# Nanobody design against a YolD-like family protein from Virgibacillus

The site on this target, a YolD-like family protein from Virgibacillus, mixes charged, polar and hydrophobic side chains along a helix and the surface beside it. A binder has to cover the nonpolar groups without leaving their polar neighbours stripped of water and short of hydrogen-bond partners.

Target sequence: MQDRGTIKWTASTMMMPEQTAMLKKYFAETEHKEKPILDEQQLADINMKLQCALHNDLTVKVKHFKNHDYYHVKGKLKMINSKRCTLQLNDADHTEIAFENLLDVTVL

Starting nanobody (VHH): QVQLVESGGGLVQAGDSLRLSCAASGRTSSILIMGWFRQAPGKERERVASILTSGGGTDYADSVKGRFTISRDNAKRTLYLQMNTLKPEDTAVYYCAAQLINGYDYWGQGTQVTVSS

Predicted starting complex, target first:
């Protein structure tokens, strides 16, 4: 019987505690930023803001993790893709952000 | 801290219909997407259907389009899969899954669906 805790909706990598410690030391030495851990209230707040913005066609500012750094992008939400587990913005670059890289959403 | 419990599986004959249910409990306000997956013996798990918790945004695997319908009861936090015109190829363990904003996911224990020819 397969261990259900290792089955993933998307192909993401599970990290062991010792691998986590090694990555933290690496990031400190290279000045790369770490992906923060969001608590359940932050996640619920982001979820609510995204749904509100989509339904009311509002502009959002999205903070996301990319290439070991934090980036911001502004735009109206084009869609939330349930197959790819991403959000898409109607910005100049047609930015697509995976849910796992979302850090914050502000409704403008 | 999300719990998913599937029900409704069973043994049916080809051509029959079956409806699966998945009750979500716990801290569900951070769930953005829910879906159904299935795994037949000796095969890789495959996505069957997915839906946004706000409703809409449905997507289906090609093998089930037109036969299966995913839906959600907003008030009850319950996900459904209506499976019509079942075929022996649909035989699998069906899993309910939920994905959070941070990319973390939760899975149910699975419910067996067996379609005899």
């Amino acid at each position: 019987m397969q261990d259900r805790g290792t089955i993933k909706w998307t192909a993401s990598t599970m990290m062991m505690p010792e691998q986590t410690a090694m990555l933290k030391k690496y990031f400190a030495e290279t000045e790369h930023k770490e992906k923060p851990i969001l608590d359940e209230q932050q996640l619920a707040d982001i979820n609510m803001k995204l749904q509100c913005a989509l339904h009311n066609d509002l502009t959002v500012k999205v903070k996301h993790f990319k290439n070991h750094d934090y980036y911001h992008v502004k735009g109206k939400l084009k869609m939330i893709n349930s197959k790819r587990c991403t959000l898409q913005l109607n910005d100049a670059d047609h930015t697509e952000i995976a849910f796992e890289n979302l850090l914050d959403v502000t409704v403008l | 801290q999300v719990q998913l419990v599937e029900s409704g599986g069973g043994l049916v004959q080809a051509g029959d219909s079956l409806r699966l249910s998945c009750a979500a409990s716990g801290r569900t306000s951070s769930i953005l997407i829910m879906g159904w997956f299935r795994q037949a013996p000796g095969k890789e798990r495959e996505r069957v259907a997915s839906i946004l918790t706000s409703g809409g945004g449905t997507d289906y695997a090609d093998s089930v389009k037109g036969r299966f319908t995913i839906s959600r009861d907003n008030a009850k936090r319950t996900l459904y899969l209506q499976m019509n015109t079942l075929k022996p190829e649909d035989t699998a363990v069906y899993y309910c899954a939920a994905q959070l904003i941070n990319g973390y996911d939760y899975w149910g224990q699975g419910t067996q669906v067996t379609v005899s020819s």

The structures and binding outcomes described here all come from computational prediction, and none has been measured. Residues are numbered sequentially along each chain, not by an antibody scheme.

Round 1. The mutations S54K and G103D together are predicted to weaken binding. In the starting design, Ser54 of CDR2 rests against target Gln51, while Gly103 of CDR3 only grazes target Phe99 and Glu100. The variant has no reliable bound structure. Either new charge could be costly so near the target, but their effects cannot be separated, and neither is kept.

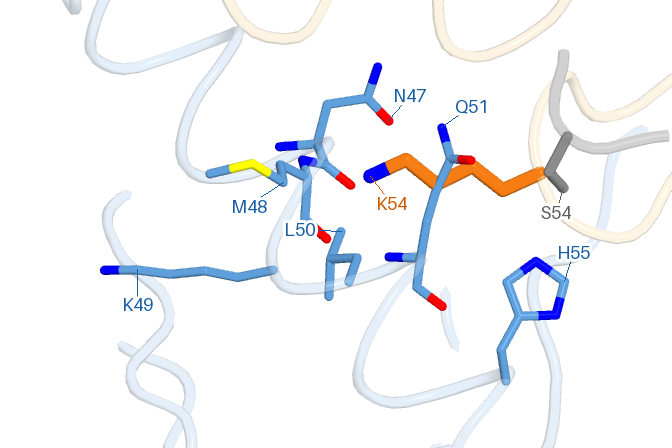
S54K on the earlier design's pose, with the old side chain gray, the new one orange and target residues, including Asn47, Met48 and Gln51, blue. Only one of the repeated predictions is pictured each time, with dashes for its possible hydrogen bonds; only those that persist from model to model count as bonds in the text.

Round 2. G57R, in CDR2, is predicted to be damaging. The backbone of binder Gly57 hydrogen-bonds to target Ser82, and with arginine there the nanobody cannot be placed with confidence. Glycine allows backbone angles that other residues resist, so the loop may need its shape or its small size. The starting design stands.

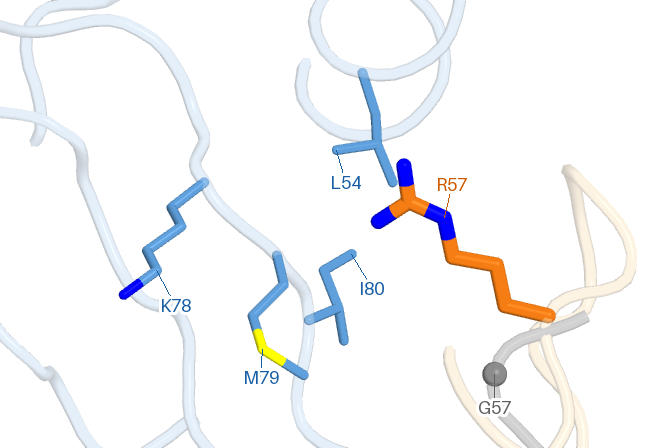
G57R, shown with target Leu54, Lys78, Met79 and Ile80.

Round 3. With N102L in CDR3, predicted binding weakens. Binder Asn102 lies against target Leu43, which might seem a natural partner for leucine, yet the variant's placement is uncertain. The contacts do not explain the loss, and asparagine stays.

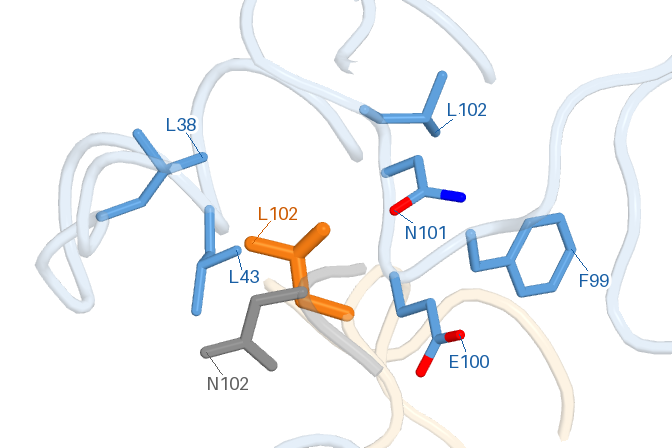
N102L, shown with target Leu43, Phe99 and Leu102.

Round 4. Combining R27K, S54I and G55Y is predicted to strengthen binding. In CDR1, Lys27 still touches target Glu40 but lacks the arginine's salt bridge. Binder Ile54 extends beyond the serine's contact with target Gln51 to Asn47 and Met48. Binder Tyr55 covers target Gln51, Cys52 and His55, where glycine had no consistent partner. The nanobody also shifts, and the backbones of its Leu32, Thr53 and Ile54 now hydrogen-bond to target Gln51. Binder Gln99 gains a bond to the backbone of target Ser82, binder Ile33 leaves target Cys85 and Phe99, and framework Arg47 no longer sits near the like charge of target Lys83. Fuller coverage of the helix plausibly explains the gain, though no mutation can be credited alone. All three carry forward.

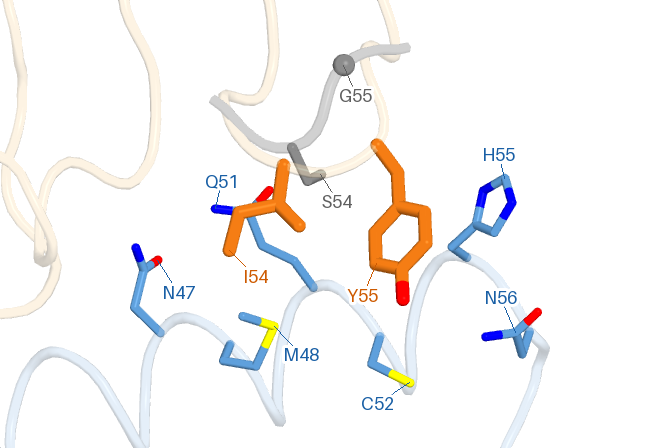
S54I and G55Y beside target Met48, Gln51, Cys52 and His55, with the old binder laid onto the new pose.

Round 5. L32I, Y55M and I101N are predicted to be severely damaging. In the best design so far, binder Leu32 contacts target Gln51, Ile80 and Phe99, Tyr55 lies on the target helix, and Ile101 meets target Leu43, Asn47, Leu50 and Leu102. No dependable complex emerges for the variant. Polar asparagine in a largely leucine patch is one likely cost, although altered branching and the missing ring may also matter. The set is dropped.

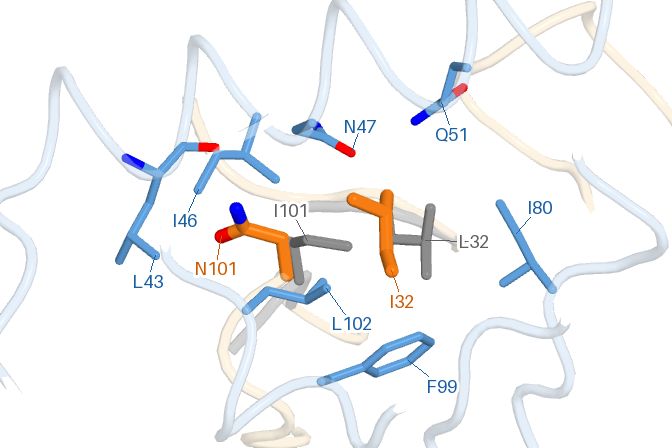
I101N and L32I on the earlier design's pose, with target Leu43, Gln51, Ile80, Phe99 and Leu102.

Round 6. S30T, alone in CDR1, is predicted to be advantageous. Serine touches target Leu43, and threonine keeps that contact while also reaching Ala44. Its extra methyl group probably fills a little nonpolar space without giving up the hydroxyl. Although binder Ile101 loses touch with target Leu50, this becomes the best design so far.

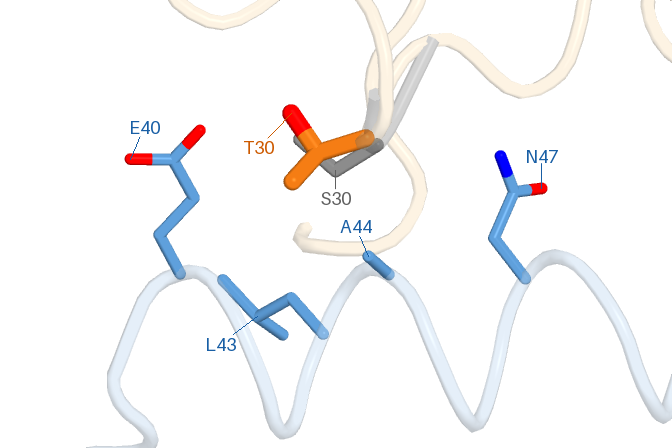
S30T, shown with target Glu40, Leu43, Ala44 and Asn47.

Round 7. After I33M, I54F and G103E, modelled binding is much weaker. Beforehand, binder Ile33 touches target Ser82, Ile54 fits against target Asn47, Met48 and Gln51, and Gly103 skims target Cys85 and Phe99. The variant settles into no clear orientation. The phenyl ring may be too bulky, or the glutamate poorly suited to nonpolar neighbours. None of these mutations is retained.

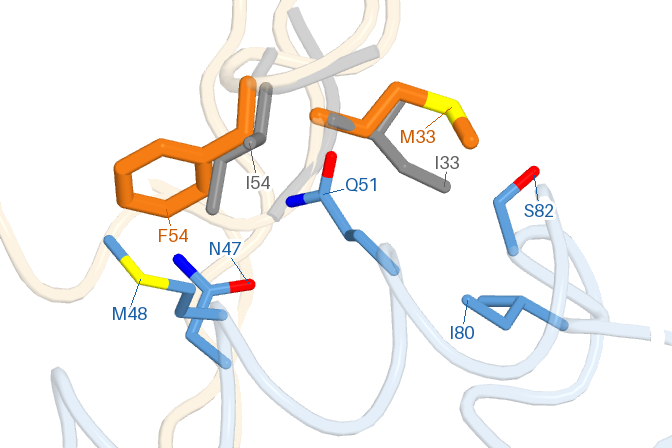
I54F and I33M, shown with target Asn47, Met48, Gln51, Ile80 and Ser82.

Round 8. Y55E by itself is predicted to weaken binding sharply. The glutamate still touches target Gln51 and His55, and its backbone hydrogen-bonds to Gln51. However, the tyrosine's contact with target Cys52 disappears, and binder Ile54 parts from target Asn47. A flexible, charged side chain appears to be a poor substitute for a broad ring, so Tyr55 stays.

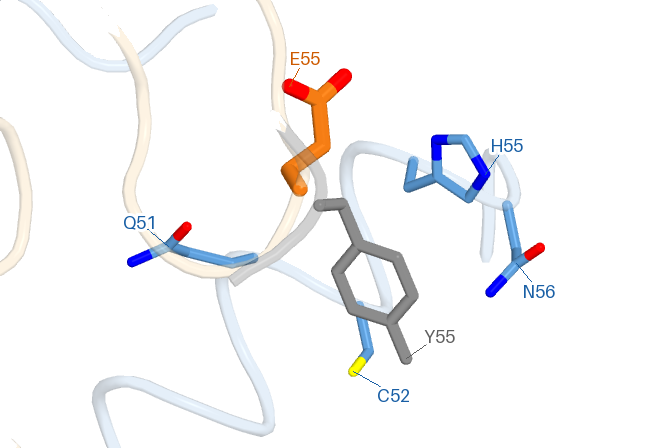
Y55E, shown with target Gln51, Cys52, His55 and Asn56.

Round 9. Y55S is predicted to be highly damaging. With the ring gone from target Gln51, Cys52 and His55, the bound arrangement becomes uncertain. Serine has a hydroxyl but little reach, so this round and the previous one suggest that the tyrosine's size and aromatic surface are what count. The mutation is discarded.

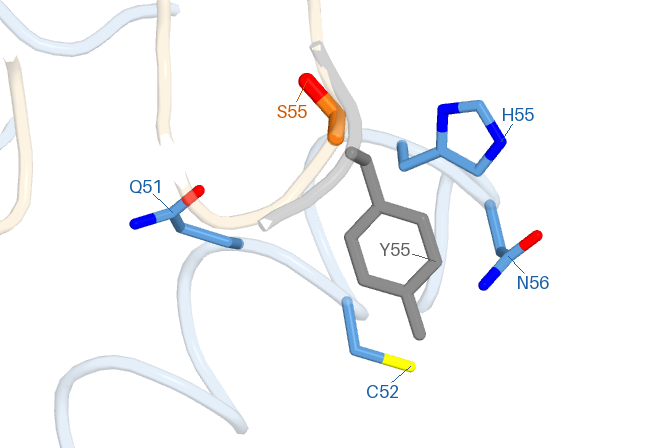
Y55S on the earlier design's pose, with target Gln51, Cys52 and His55.

Round 10. Pairing Y55E with I101L greatly weakens predicted binding. Binder Glu55 touches target Leu54 and His55 and bonds to Gln51 through its backbone, again missing Cys52. Binder Leu101 keeps target Ile46 and Asn47, trades Leu43 and Leu102 for Phe99, and makes a backbone hydrogen bond with Glu100. Elsewhere, binder Lys27 forms a salt bridge with target Glu40 and binder Leu52 reaches target Ile80, while the nanobody's Ile54 and Gln99 lose some packing. Since Y55E does so poorly alone, the leucine's own effect is unclear. Neither is kept.

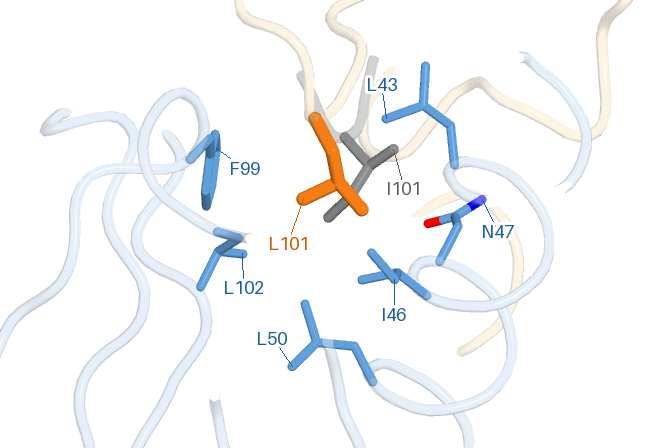
I101L, shown with target Leu43, Ile46, Asn47, Phe99 and Leu102.

Round 11. S29V with I54S is expected to weaken binding substantially. Binder Ser29 donates or accepts a backbone hydrogen bond with target Asn47, and Ile54 spans target Asn47, Met48 and Gln51. The variant yields no trustworthy pose. Returning to serine probably uncovers part of the helix, though valine could also disturb CDR1. The best design so far is unchanged.

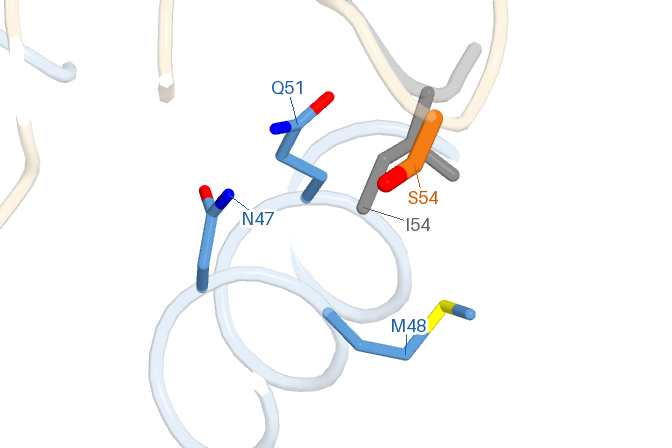
I54S, shown with target Asn47, Met48 and Gln51.

Round 12. S29R and Q99L together are predicted to be advantageous. Binder Arg29 preserves the backbone bond to target Asn47, adds a hydrogen bond to Gln41 and leans on Ala44. In CDR3, Leu99 gives up the glutamine's bond to the backbone of target Ser82, still touches Ser82 and Phe99, and adds Cys85. A long polar side chain seems to suit the start of the helix, and a hydrophobic one the patch around target Phe99, but either mutation could account for the gain. Both carry forward.

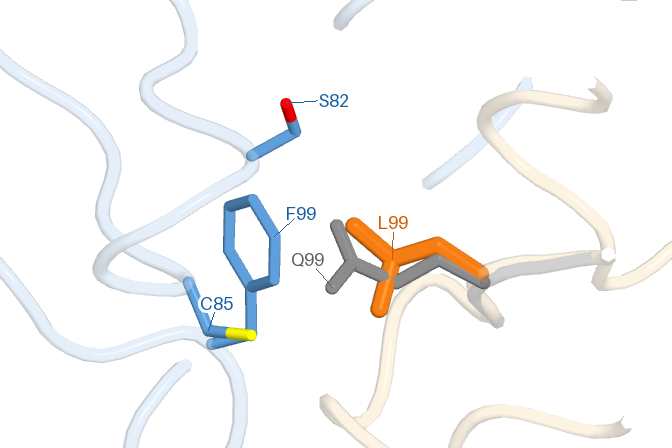
Q99L, shown with target Ser82, Cys85 and Phe99.

Round 13. For T30I, I33R and I54N, the prediction is much weaker binding. Binder Ile30 touches target Leu43 and Ala44, just as threonine does. Arg33 hydrogen-bonds to target Ser82, which the isoleucine hardly reaches. Asn54 holds on to target Gln51 but loses Asn47 and Met48. Binder Leu52, Leu99 and Ile101 also lose target Gln51, Cys85 and Leu102, respectively. The new hydrogen bond apparently cannot repay such scattered losses of packing, and the set is dropped.

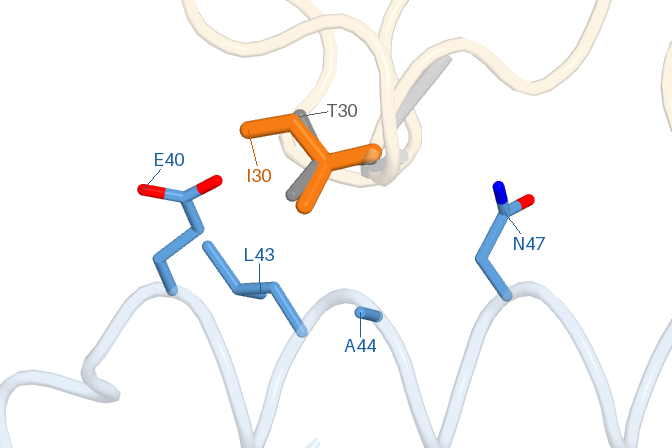
T30I, shown with target Glu40, Leu43, Ala44 and Asn47.

Round 14. Y55N, N102D and G103A are predicted to be very damaging. They remove the ring from the target helix, put a charge beside target Leu43 and add a methyl group near target Cys85 and Phe99. The resulting complex is too uncertain to show new contacts. Rounds 8 and 9 suggest that losing the tyrosine could be enough, so little is learned about the other two mutations. All are set aside.

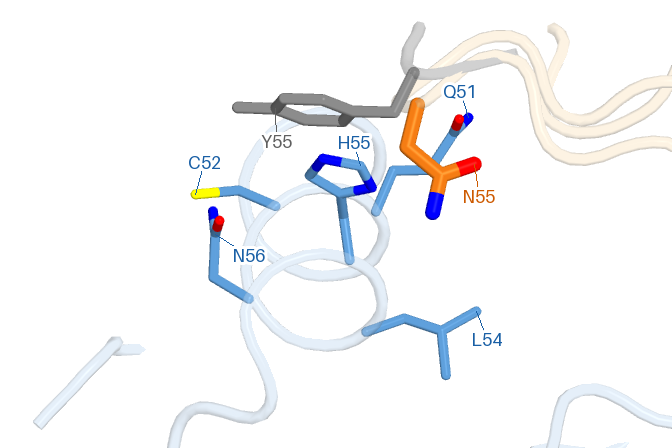
Y55N on the earlier design's pose, with target Gln51, Cys52, Leu54 and His55.

Round 15. With R29S, T30S and Y55D, computed binding falls steeply. The serines undo CDR1 mutations that brought contacts with target Gln41 and Ala44, and aspartate replaces the binder's ring with a short, charged group. No well-defined pose results. Coverage probably suffers at both ends of the target helix, and the best design so far stands.

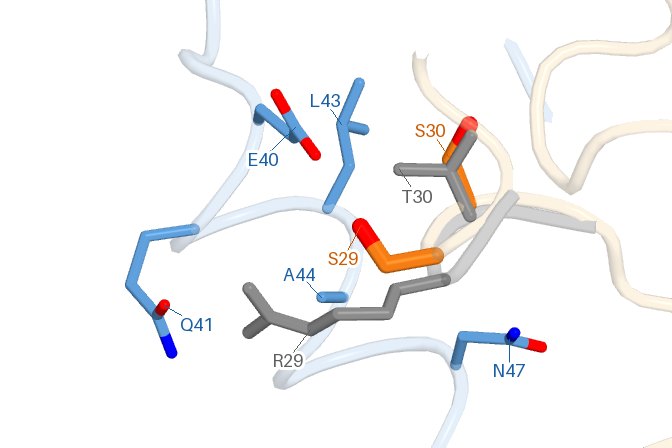
T30S and R29S on the earlier design's pose, with target Gln41, Leu43, Ala44 and Asn47.

Round 16. I54H and L99M are predicted to weaken binding greatly. Binder His54 keeps target Met48 and Gln51, including the backbone bond, but loses Asn47. Binder Met99 keeps target Ser82 and Phe99 but loses Cys85. Branched aliphatic side chains may fit these spots more closely, though such modest contact changes only partly explain so large a drop. Neither mutation is kept.

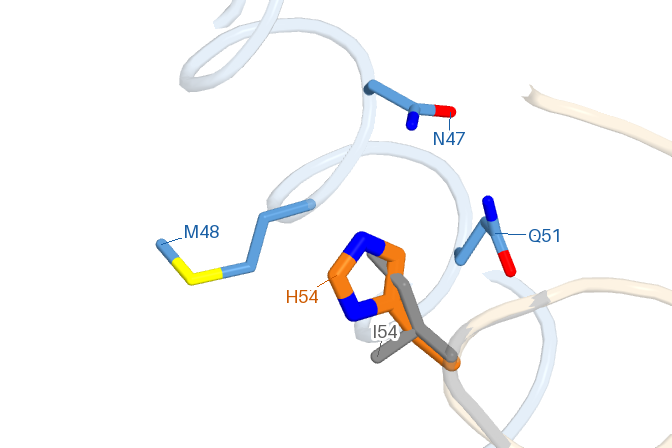
I54H, shown with target Asn47, Met48 and Gln51.

The best design overall is the one from round 12, carrying R27K, S29R, S30T, S54I, G55Y and Q99L. It is predicted to bind far better than the starting nanobody, and its interface is modelled with confidence.

Final sequence: QVQLVESGGGLVQAGDSLRLSCAASGKTRTILIMGWFRQAPGKERERVASILTIYGGTDYADSVKGRFTISRDNAKRTLYLQMNTLKPEDTAVYYCAALLINGYDYWGQGTQVTVSS

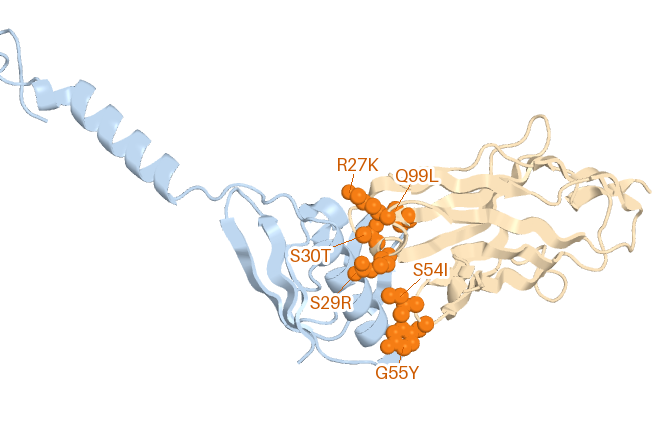
The whole final complex, with the target pale blue, the binder pale orange and side chains that differ from the start as orange spheres.

The predictions favor a binder that covers the target helix from Glu40 to His55 while satisfying its amides with backbone hydrogen bonds. Binder residues 29 and 31 do this for target Asn47, and residues 32, 53 and 54 for target Gln51. The clearest side-chain preferences, each backed by single mutations, are tyrosine at binder position 55 and threonine over serine at 30. Support for isoleucine at 54, arginine at 29 and leucine at 99 comes only from combined mutations. Binder Leu32, Leu99 and Ile101 supply aliphatic cover for the hydrophobic surface formed by target Leu43, Ile46, Ile80, Cys85, Phe99 and Leu102, while a salt bridge to target Glu40 appears dispensable.

On the binder, the predictions favor keeping Gly57 over arginine and Asn102 over leucine, and avoiding small or acidic residues at 55. Every variant that replaces Ile54, Ile101 or Gly103 also fares worse, though always alongside other mutations. An added hydrogen bond or salt bridge is not predicted to rescue a design that gives up the packing of binder positions 54 and 55 against the helix.